Target, a Fur family (ferric uptake regulator) protein from Lentzea: MNQSQQIINMRFVLAVLGRDGAFIRAHELHRRIHDLGRPIGMSTVYRALRDLVKRELVDVMVGEHSQRWYRRCSSRPHHHLVCSMCHSTVEIPAHSSPLPAWVTEEATGFTDVVVRVTITGTCAECT

Starting design, a 92-residue minibinder: GELVRILEAKTKDFDIFLFPDENMPEALFFKIEKNGKVERVGSIKKSDAEKIKTRKEFLEALKKAGLEKYGVTEEDIEIKEGNENNVDELLQ

Computed backbone of the complex, before any changes:
């Protein structure tokens, strides 16, 4: 059963990701956690990340070859602008960037819709 | 579910939190997070940590661990309790 240990693992993952970190891979997160004296397994890290993403405390981005990248998010709805080379990230408040009508039209009939947009490209420093 | 307590200091520059280490089951470790980097900076016995109920008591524990140099104040300190029924609050 989930219990206190799962909550503690999720809190630790959040702490290690940090508040303004870049997107990182789960393997890198696991390595950082191991180096800090908490040798939990990869499956435990994935479960914590899954639960944190479900709770909207961690963002997931799917990169090339279906690789998943993770980042601790802010407490507000937001979008991301991410450099594909260095993974430098800018959070864009959702209310400041209206979405095209087709995005909301595809969700017709759904309730509690959340839209997350990630824009990827090459930043000026990596051009 | 079992009751979980979270004791931490959050500042504009860093966070300090307590976390276990399976190799040392009778202790909790003060860890500092800054810019995605985490270091261990001190420790406390689990039995002593369980006695901490107030922000002032956590601040005294930081001082006892030699961590006054980080300049944490009571305003920075959060103490939260809960279980699986209020996980989101505990994780904030």
């Amino acid at each position: 059963m989930n219990q206190s240990q799962q909550i503690i693992n999720m809190r630790f993952v959040l702490a290690v990701l940090g508040r303004d970190g870049a997107f990182i891979r789960a393997h890198e997160l696991h390595r950082r956690i191991h180096d800090l004296g908490r040798p939990i397994g990869m499956s435990t890290v994935y479960r914590a990340l899954r639960d944190l993403v479900k709770r909207e405390l961690v963002d997931v981005m799917v990169g090339e070859h279906s690789q998943r990248w993770y980042r601790r998010c802010s407490s507000r709805p937001h979008h991301h602008l991410v450099c594909s080379m260095c993974h430098s990230t800018v959070e864009i408040p959702a209310h400041s960037s209206p979405l095209p009508a087709w995005v909301t039209e595809e969700a017709t009939g759904f309730t509690d819709v959340v839209v997350r947009v990630t824009i990827t490209g090459t930043c000026a420093e990596c051009t | 579910g079992e009751l979980v307590r979270i004791l931490e200091a959050k500042t504009k520059d860093f966070d300090i939190f307590l976390f276990p280490d399976e190799n040392m089951p009778e202790a909790l470790f003060f860890k500092i997070e800054k810019n995605g980097k985490v270091e261990r900076v001190g420790s406390i016995k689990k039995s002593d940590a369980e006695k901490i109920k107030t922000r002032k008591e956590f601040l005294e524990a930081l001082k006892k661990a030699g961590l006054e140099k980080y300049g944490v104040t009571e305003e920075d300190i959060e103490i939260k309790e809960g279980n699986e029924n209020n996980v989101d609050e505990l994780l904030q």

The site is mostly helical. It offers hydrophobic side chains (I7, I8, M10, F12, L14, L36, L57), several arginines (R11, R19, R38, R55) and a loop running through G37 and P39. The binder meets it with its strands, neighboring loops and C-terminal helix. All structures and binding outcomes here come from computation, and none has been measured. Each trial applies one or more swaps to the parent, meaning the best design so far.

Trial 1 combines E2D, D15Y and K31D, and the predicted verdict is destabilizing for binding. In the parent, binder E2 hydrogen bonds to target S4, D15 forms a salt bridge with target R19, and K31 hydrogen bonds to the backbone of target L36. The swaps shorten the first side chain, neutralize the second and reverse the charge of the third. The variant cannot be placed reliably on the target, and no single swap can be blamed.

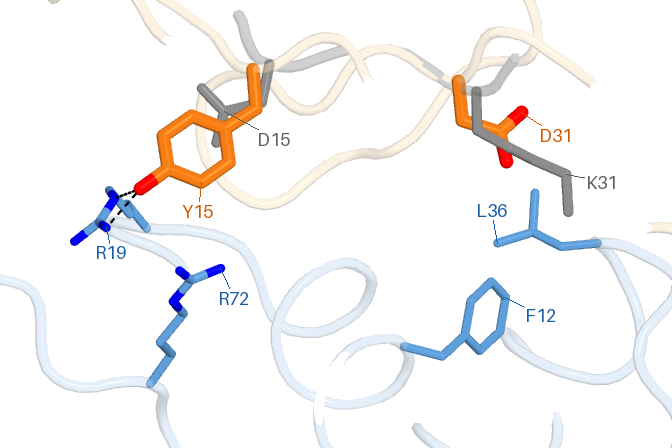
D15Y and K31D with target F12, R19, L36 and R72, colored as in all close-ups: old side chain gray, new one orange, target residues blue. Only one of the repeated predictions is pictured each time, with dashes for its possible hydrogen bonds; a bond that most other predictions lack is treated as absent in the text.

Trial 2, E33S, gives what is predicted to be a far better binder. E33, on binder strand 3, lies against target G18, while the serine makes no lasting contact. The binder shifts: its D21 gains a salt bridge with target R38, and its E22 settles against target Q5 with a backbone hydrogen bond. Binder T11 and V38 let go of target R19 and V16, respectively. Removing a long, charged side chain may allow a better seating overall. This becomes the parent.

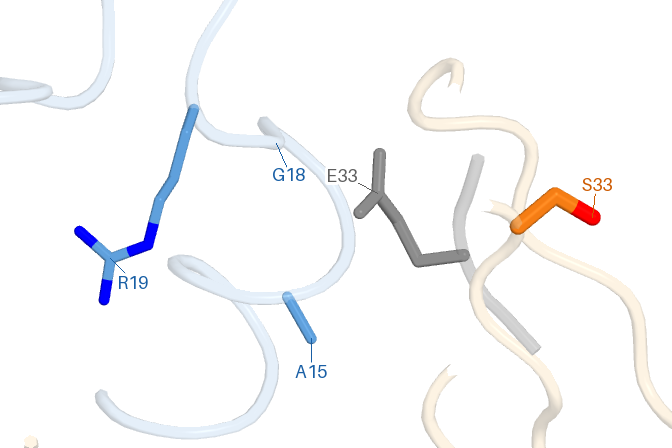
E33S with target A15, G18 and R19.

Trial 3, F19L, has essentially no computed effect. On binder strand 2, the phenylalanine rests against target R11 and F12. Leucine keeps F12 and trades R11 for I8, while binder I32 loses touch with target A15. A sizable aliphatic side chain apparently serves about as well as a ring here. The parent keeps F19.

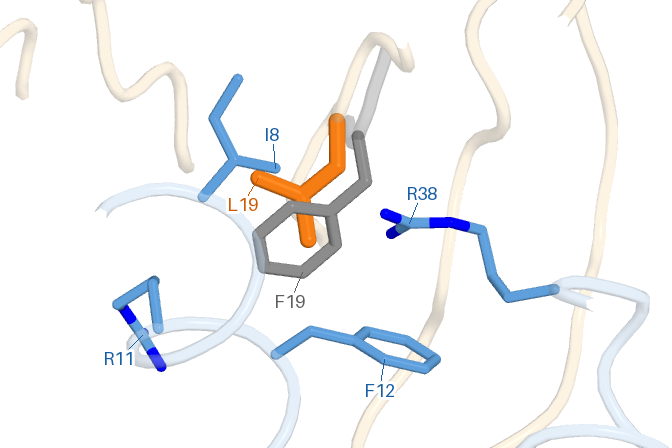
F19L with target I8, R11, F12 and R38.

Trial 4 is S47K, and the expected change in binding is negligible. Neither serine nor lysine at this spot on binder helix 1 holds a contact with the target, so the added charge presumably has nothing to act on. The parent stays.

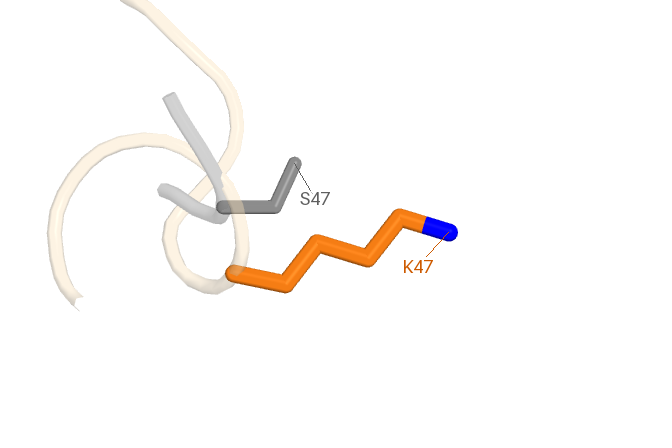
S47K, with no target residue close enough to draw.

In trial 5, E39V strongly disfavors binding in the model. E39, on binder strand 4, only grazes target L36, yet with valine there is no dependable bound arrangement. So faint a contact does not explain so large a loss, and the swap is dropped.

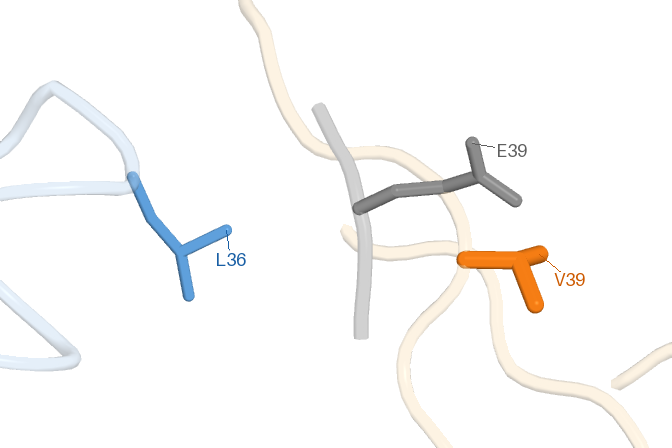
E39V laid onto the parent's pose, with target L36.

With E22G in place for trial 6, the binder is predicted to bind worse. The loop glutamate lies along target Q5 and makes a backbone hydrogen bond there. Glycine loses that bond and nearly all the contact, and added packing between binder D21 and target R38 does not compensate. The side chain may help hold the loop against Q5. E22 stays.

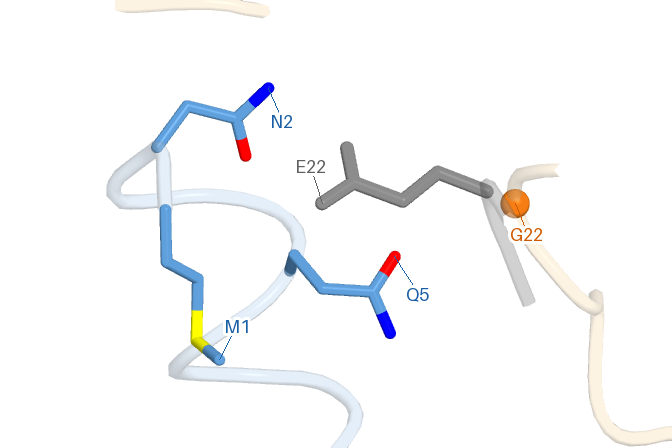
E22G with target M1, N2 and Q5.

Trial 7 brings together E22V, L28I and D88E, and the computed verdict is destabilizing. Valine still touches target Q5, but the backbone hydrogen bond is gone. On binder strand 3, isoleucine gives up the light contacts of L28 with target L36, G37 and R38. In helix 3, E88 preserves the salt bridge to target R55, and elsewhere binder V4 picks up target I8. The missing Q5 bond echoes E22G, though this trial cannot isolate it. None of the swaps is kept.

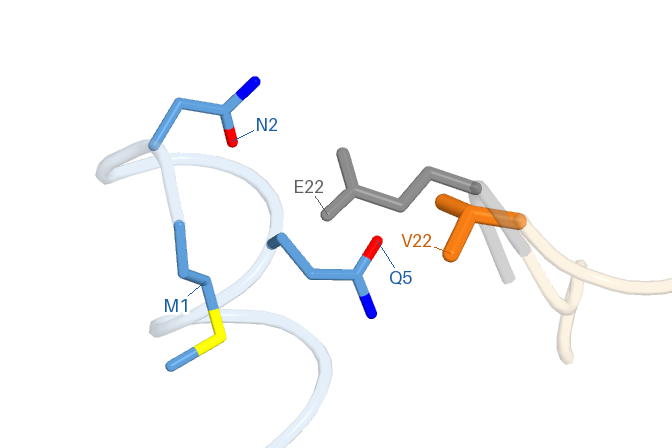
E22V with target M1, N2 and Q5.

Trial 8, with F30Y, R40K and A49M, yields a better binder by prediction. The strand 3 ring at position 30 still nestles among target F12, L36 and R38, and tyrosine adds a hydrogen bond to the L36 backbone. Binder F19 and P20 also gain backbone hydrogen bonds with target R38. K40 only brushes the target, as the arginine does, and position 49 stays out of contact. The tyrosine hydroxyl is a tempting explanation, but the credit belongs to the set, and all three swaps enter the parent.

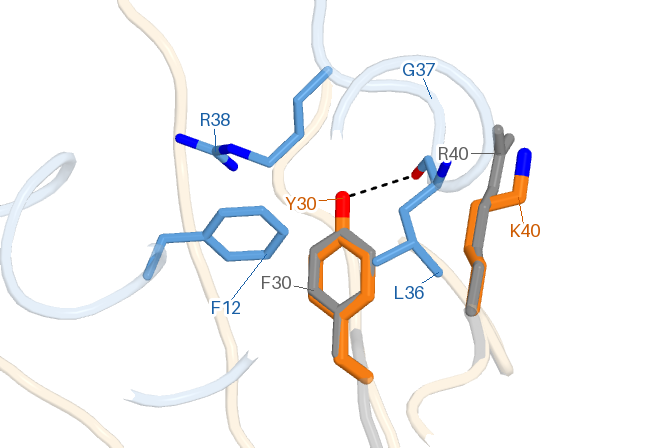
F30Y and R40K with target F12, L36, G37 and R38.

Trial 9 tries P20L, M24N and Y30I, and the modelled effect is highly unfavorable. In the parent, binder P20 touches target I8 and hydrogen bonds with R38, M24 leans on target P39, and Y30 sits among target F12, L36 and R38. The variant finds no convincing placement. Disturbing three supports around the same target loop may be too much, though their shares are unknown. The parent stands.

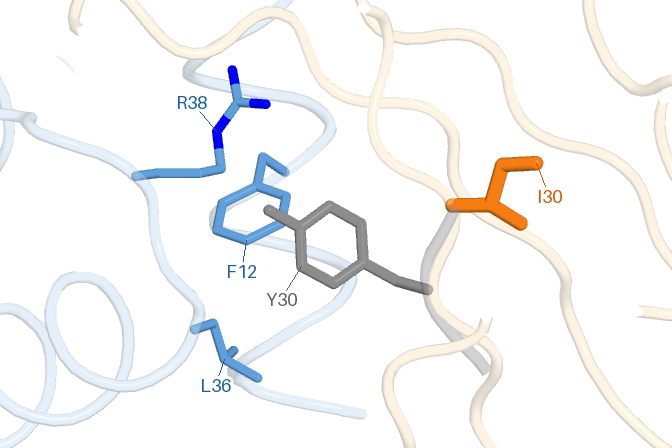
Y30I laid onto the parent's pose, with target F12, L36 and R38.

For trial 10, V87W, the predicted change in binding is close to none. The helix 3 valine contacts target I7 and R55. Tryptophan keeps I7 and reaches Q3 and S4, but leaves R55, and binder V4 loses its own contact with target I7. The larger ring seems to redistribute packing without improving it, so V87 remains.

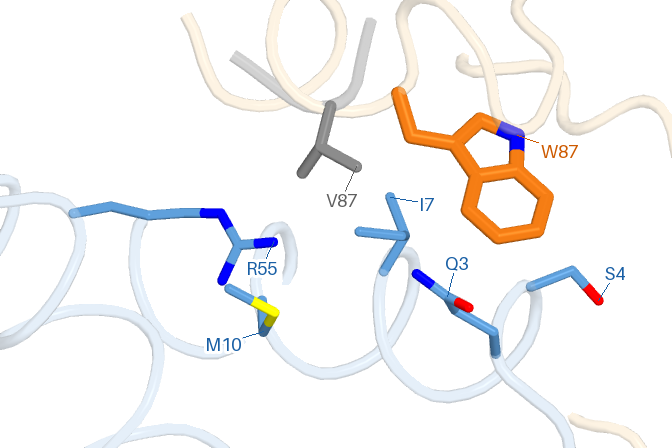
V87W with target Q3, S4, I7, M10 and R55.

In trial 11, I6E has a neutral influence on computed binding. On binder strand 1, glutamate lies against target R11 as isoleucine does, and adds a salt bridge. Binder D21 and Q92 gain hydrogen bonds with target Q5 and R19, respectively, while binder F17 loses R11. Since binder E8 already pairs with that arginine, a second acid may add little. The swap is not carried forward.

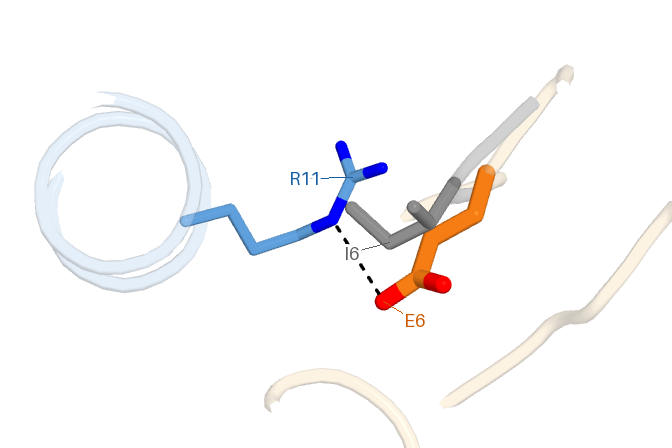
I6E with target R11.

With P20N in trial 12, the binder is expected to bind worse. Proline sits against target I8, and its backbone hydrogen bonds with target R38. Asparagine hardly reaches I8 and loses the bond, although binder F19 picks up I8. Proline's rigid ring plausibly holds the loop in the shape these contacts need. The parent keeps it.

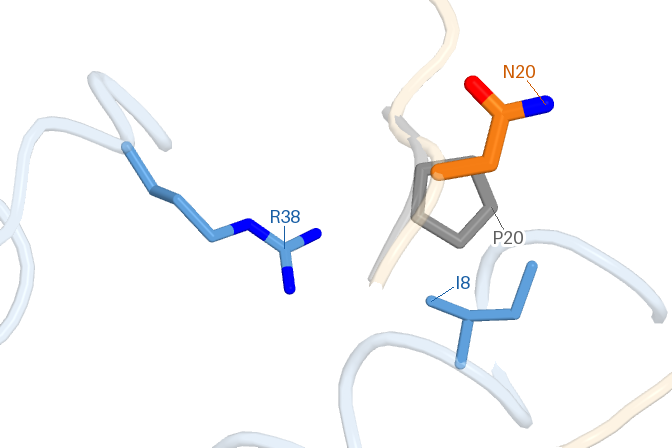
P20N with target I8 and R38.

Trial 13 combines E2T, Y30G and N83V, and the predicted verdict is severely destabilizing. Glycine retains just a trace of contact with target L36, losing the ring's packing and the hydrogen bond. T2 touches target S4 without hydrogen bonding, and V83 drops a faint contact with target I7. Binder P20 and F17 also release target R38 and R11, respectively. Binder T11 and D15 engage target R19, but binder K10 ends up near the like-charged target R72. The missing ring is a likely contributor, though it is not tested alone. The set is discarded.

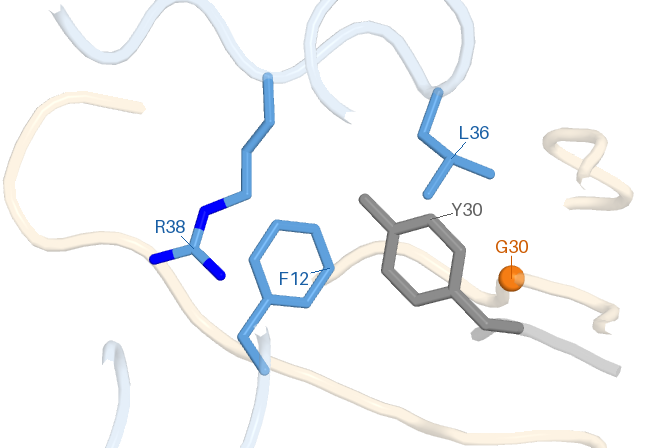
Y30G with target F12, L36 and R38.

Trial 14, with E2Q, E84Q and D88E, is probably a neutral change, going by the model. Q2 loses the backbone hydrogen bond to target S4, and E88 gives up the salt bridge to target R55, while Q84 adds a hydrogen bond to its contact with target Q3. Either these changes offset one another or each matters little. The parent is unchanged.

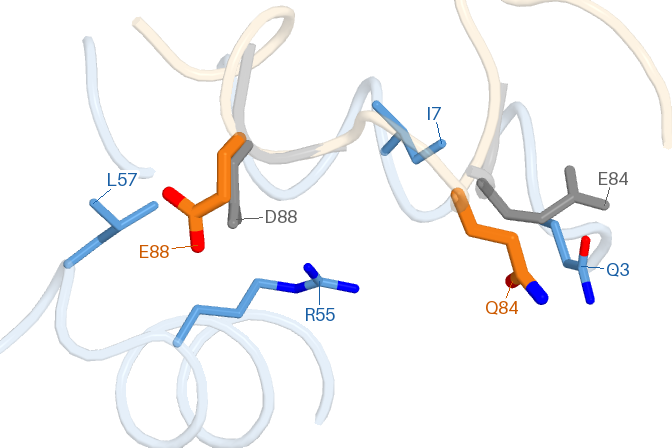
E84Q and D88E with target Q3, I7, R55 and L57.

Trial 15, F17S, comes out favorable in the prediction. The strand 2 phenylalanine now lies against target R11, and serine leaves that contact behind. Elsewhere, binder L90 gains a backbone hydrogen bond with target R11, and binder D21 a hydrogen bond to target Q5. Removing the ring may free the arginine to engage the binder's C-terminal helix. This is the new parent.

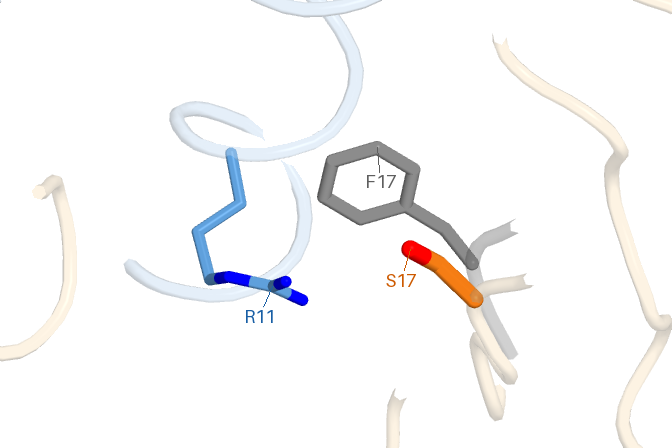
F17S with target R11.

For trial 16, F19G, the computed change in binding is a large decrease. Binder F19 covers target R11 and F12, and its backbone hydrogen bonds with target R38. With glycine, no trustworthy complex emerges. Given that leucine is tolerated in an earlier parent, the position seems to need hydrophobic bulk, and glycine may also loosen the strand. F19 stays.

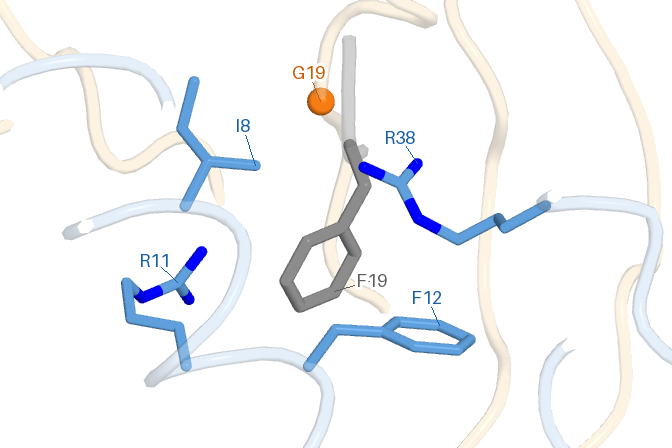
F19G laid onto the parent's pose, with target I8, R11, F12 and R38.

In trial 17, V4I has a neutral influence on predicted binding. Both branched side chains on binder strand 1 contact target S4 and I7, so the extra carbon seems to find nothing new. Valine is retained.

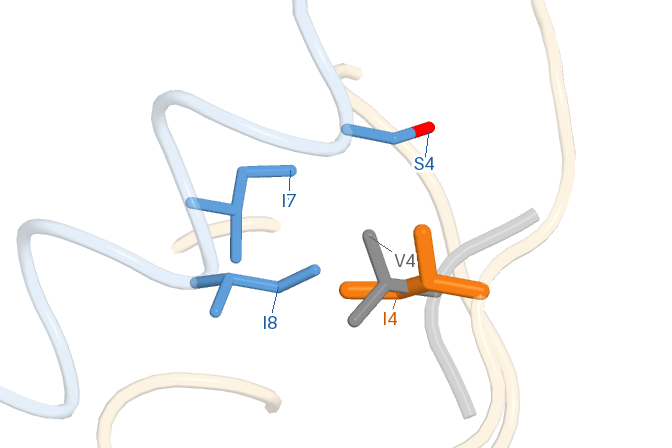
V4I with target S4, I7 and I8.

With V38T in trial 18, the binder is modelled to bind about the same. Threonine, similar in shape to valine, preserves the strand 4 contact with target L36 and adds a hydrogen bond to the backbone of target A15. The cost of taking a hydroxyl out of water may cancel that gain. The parent keeps V38.

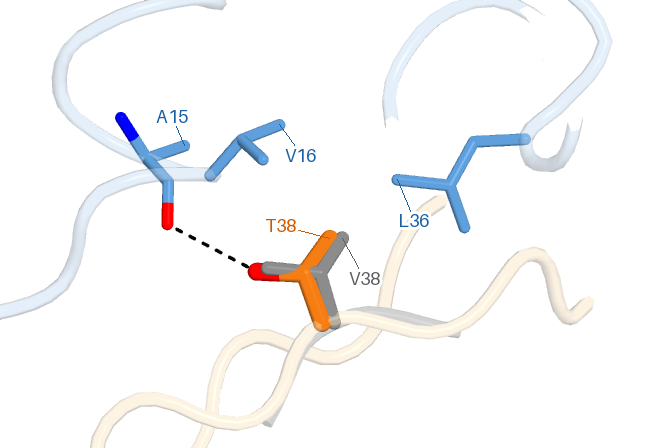
V38T with target A15, V16 and L36.

Trial 19 is E84W, and the predicted verdict is neutral. The binder's loop glutamate only skims target Q3 and I7. Tryptophan spreads over target Q3, Q6, I7 and M10, while binder V87 loses target R55. As with V87W, a big ring in this area appears to trade one contact for others without a net benefit. It is not adopted.

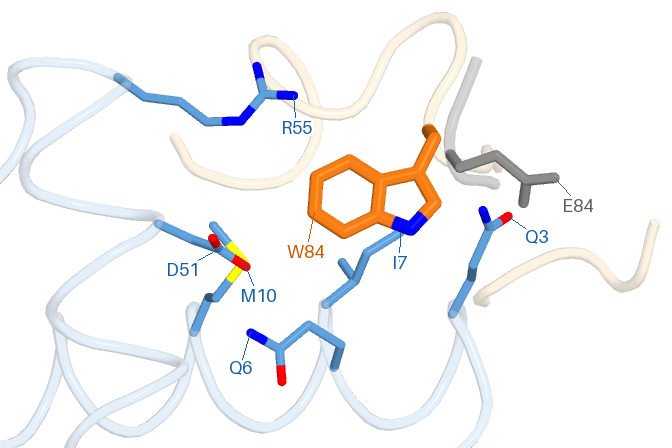
E84W with target Q3, Q6, I7, M10, D51 and R55.

The best design overall is the one from trial 15, carrying F17S, F30Y, E33S, R40K and A49M. It has a confidently modelled interface and is predicted to bind far better than the starting design.

Final sequence: GELVRILEAKTKDFDISLFPDENMPEALFYKISKNGKVEKVGSIKKSDMEKIKTRKEFLEALKKAGLEKYGVTEEDIEIKEGNENNVDELLQ

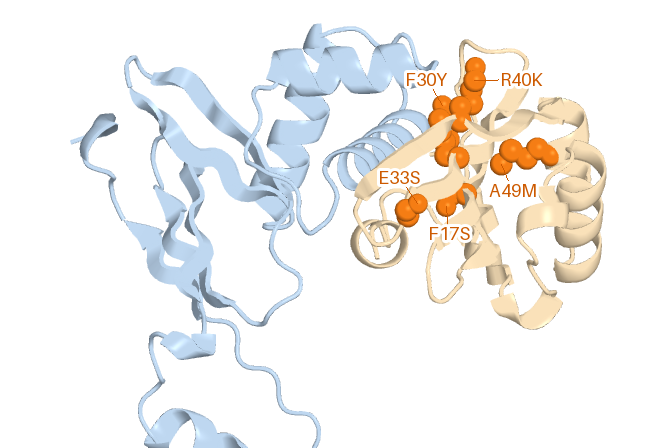
The whole final complex, with the target pale blue, the binder pale orange and the side chains that differ from the start as orange spheres.

For this target, the predictions favor a binder that covers the patch around target F12, L36 and R38. That means a substantial hydrophobic side chain at binder position 19, phenylalanine or leucine, and a ring at 30, where tyrosine can also reach the target backbone. They favor keeping the binder's P20, D21 and E22 loop, with proline against target I8, aspartate paired with target R38, and glutamate along target Q5. At binder positions 17 and 33, a small serine does better than the larger original.

Nonpolar binder residues V4, V87, L90 and L91 cover the target surface around I7, M10, L14 and L57, while binder E8 and D88 pair with target R11 and R55. Of these, E8, L90 and L91 are never varied, so their importance is inferred from contacts alone.

The predictions argue against glycine at binder 19 or 22, asparagine at 20 and valine at 39, and, less certainly, against losing the ring at 30. Extra bulk at 4, 84 or 87 and extra polar bonds from 6 or 38 bring no computed gain, so an added contact is best judged by how the whole interface responds.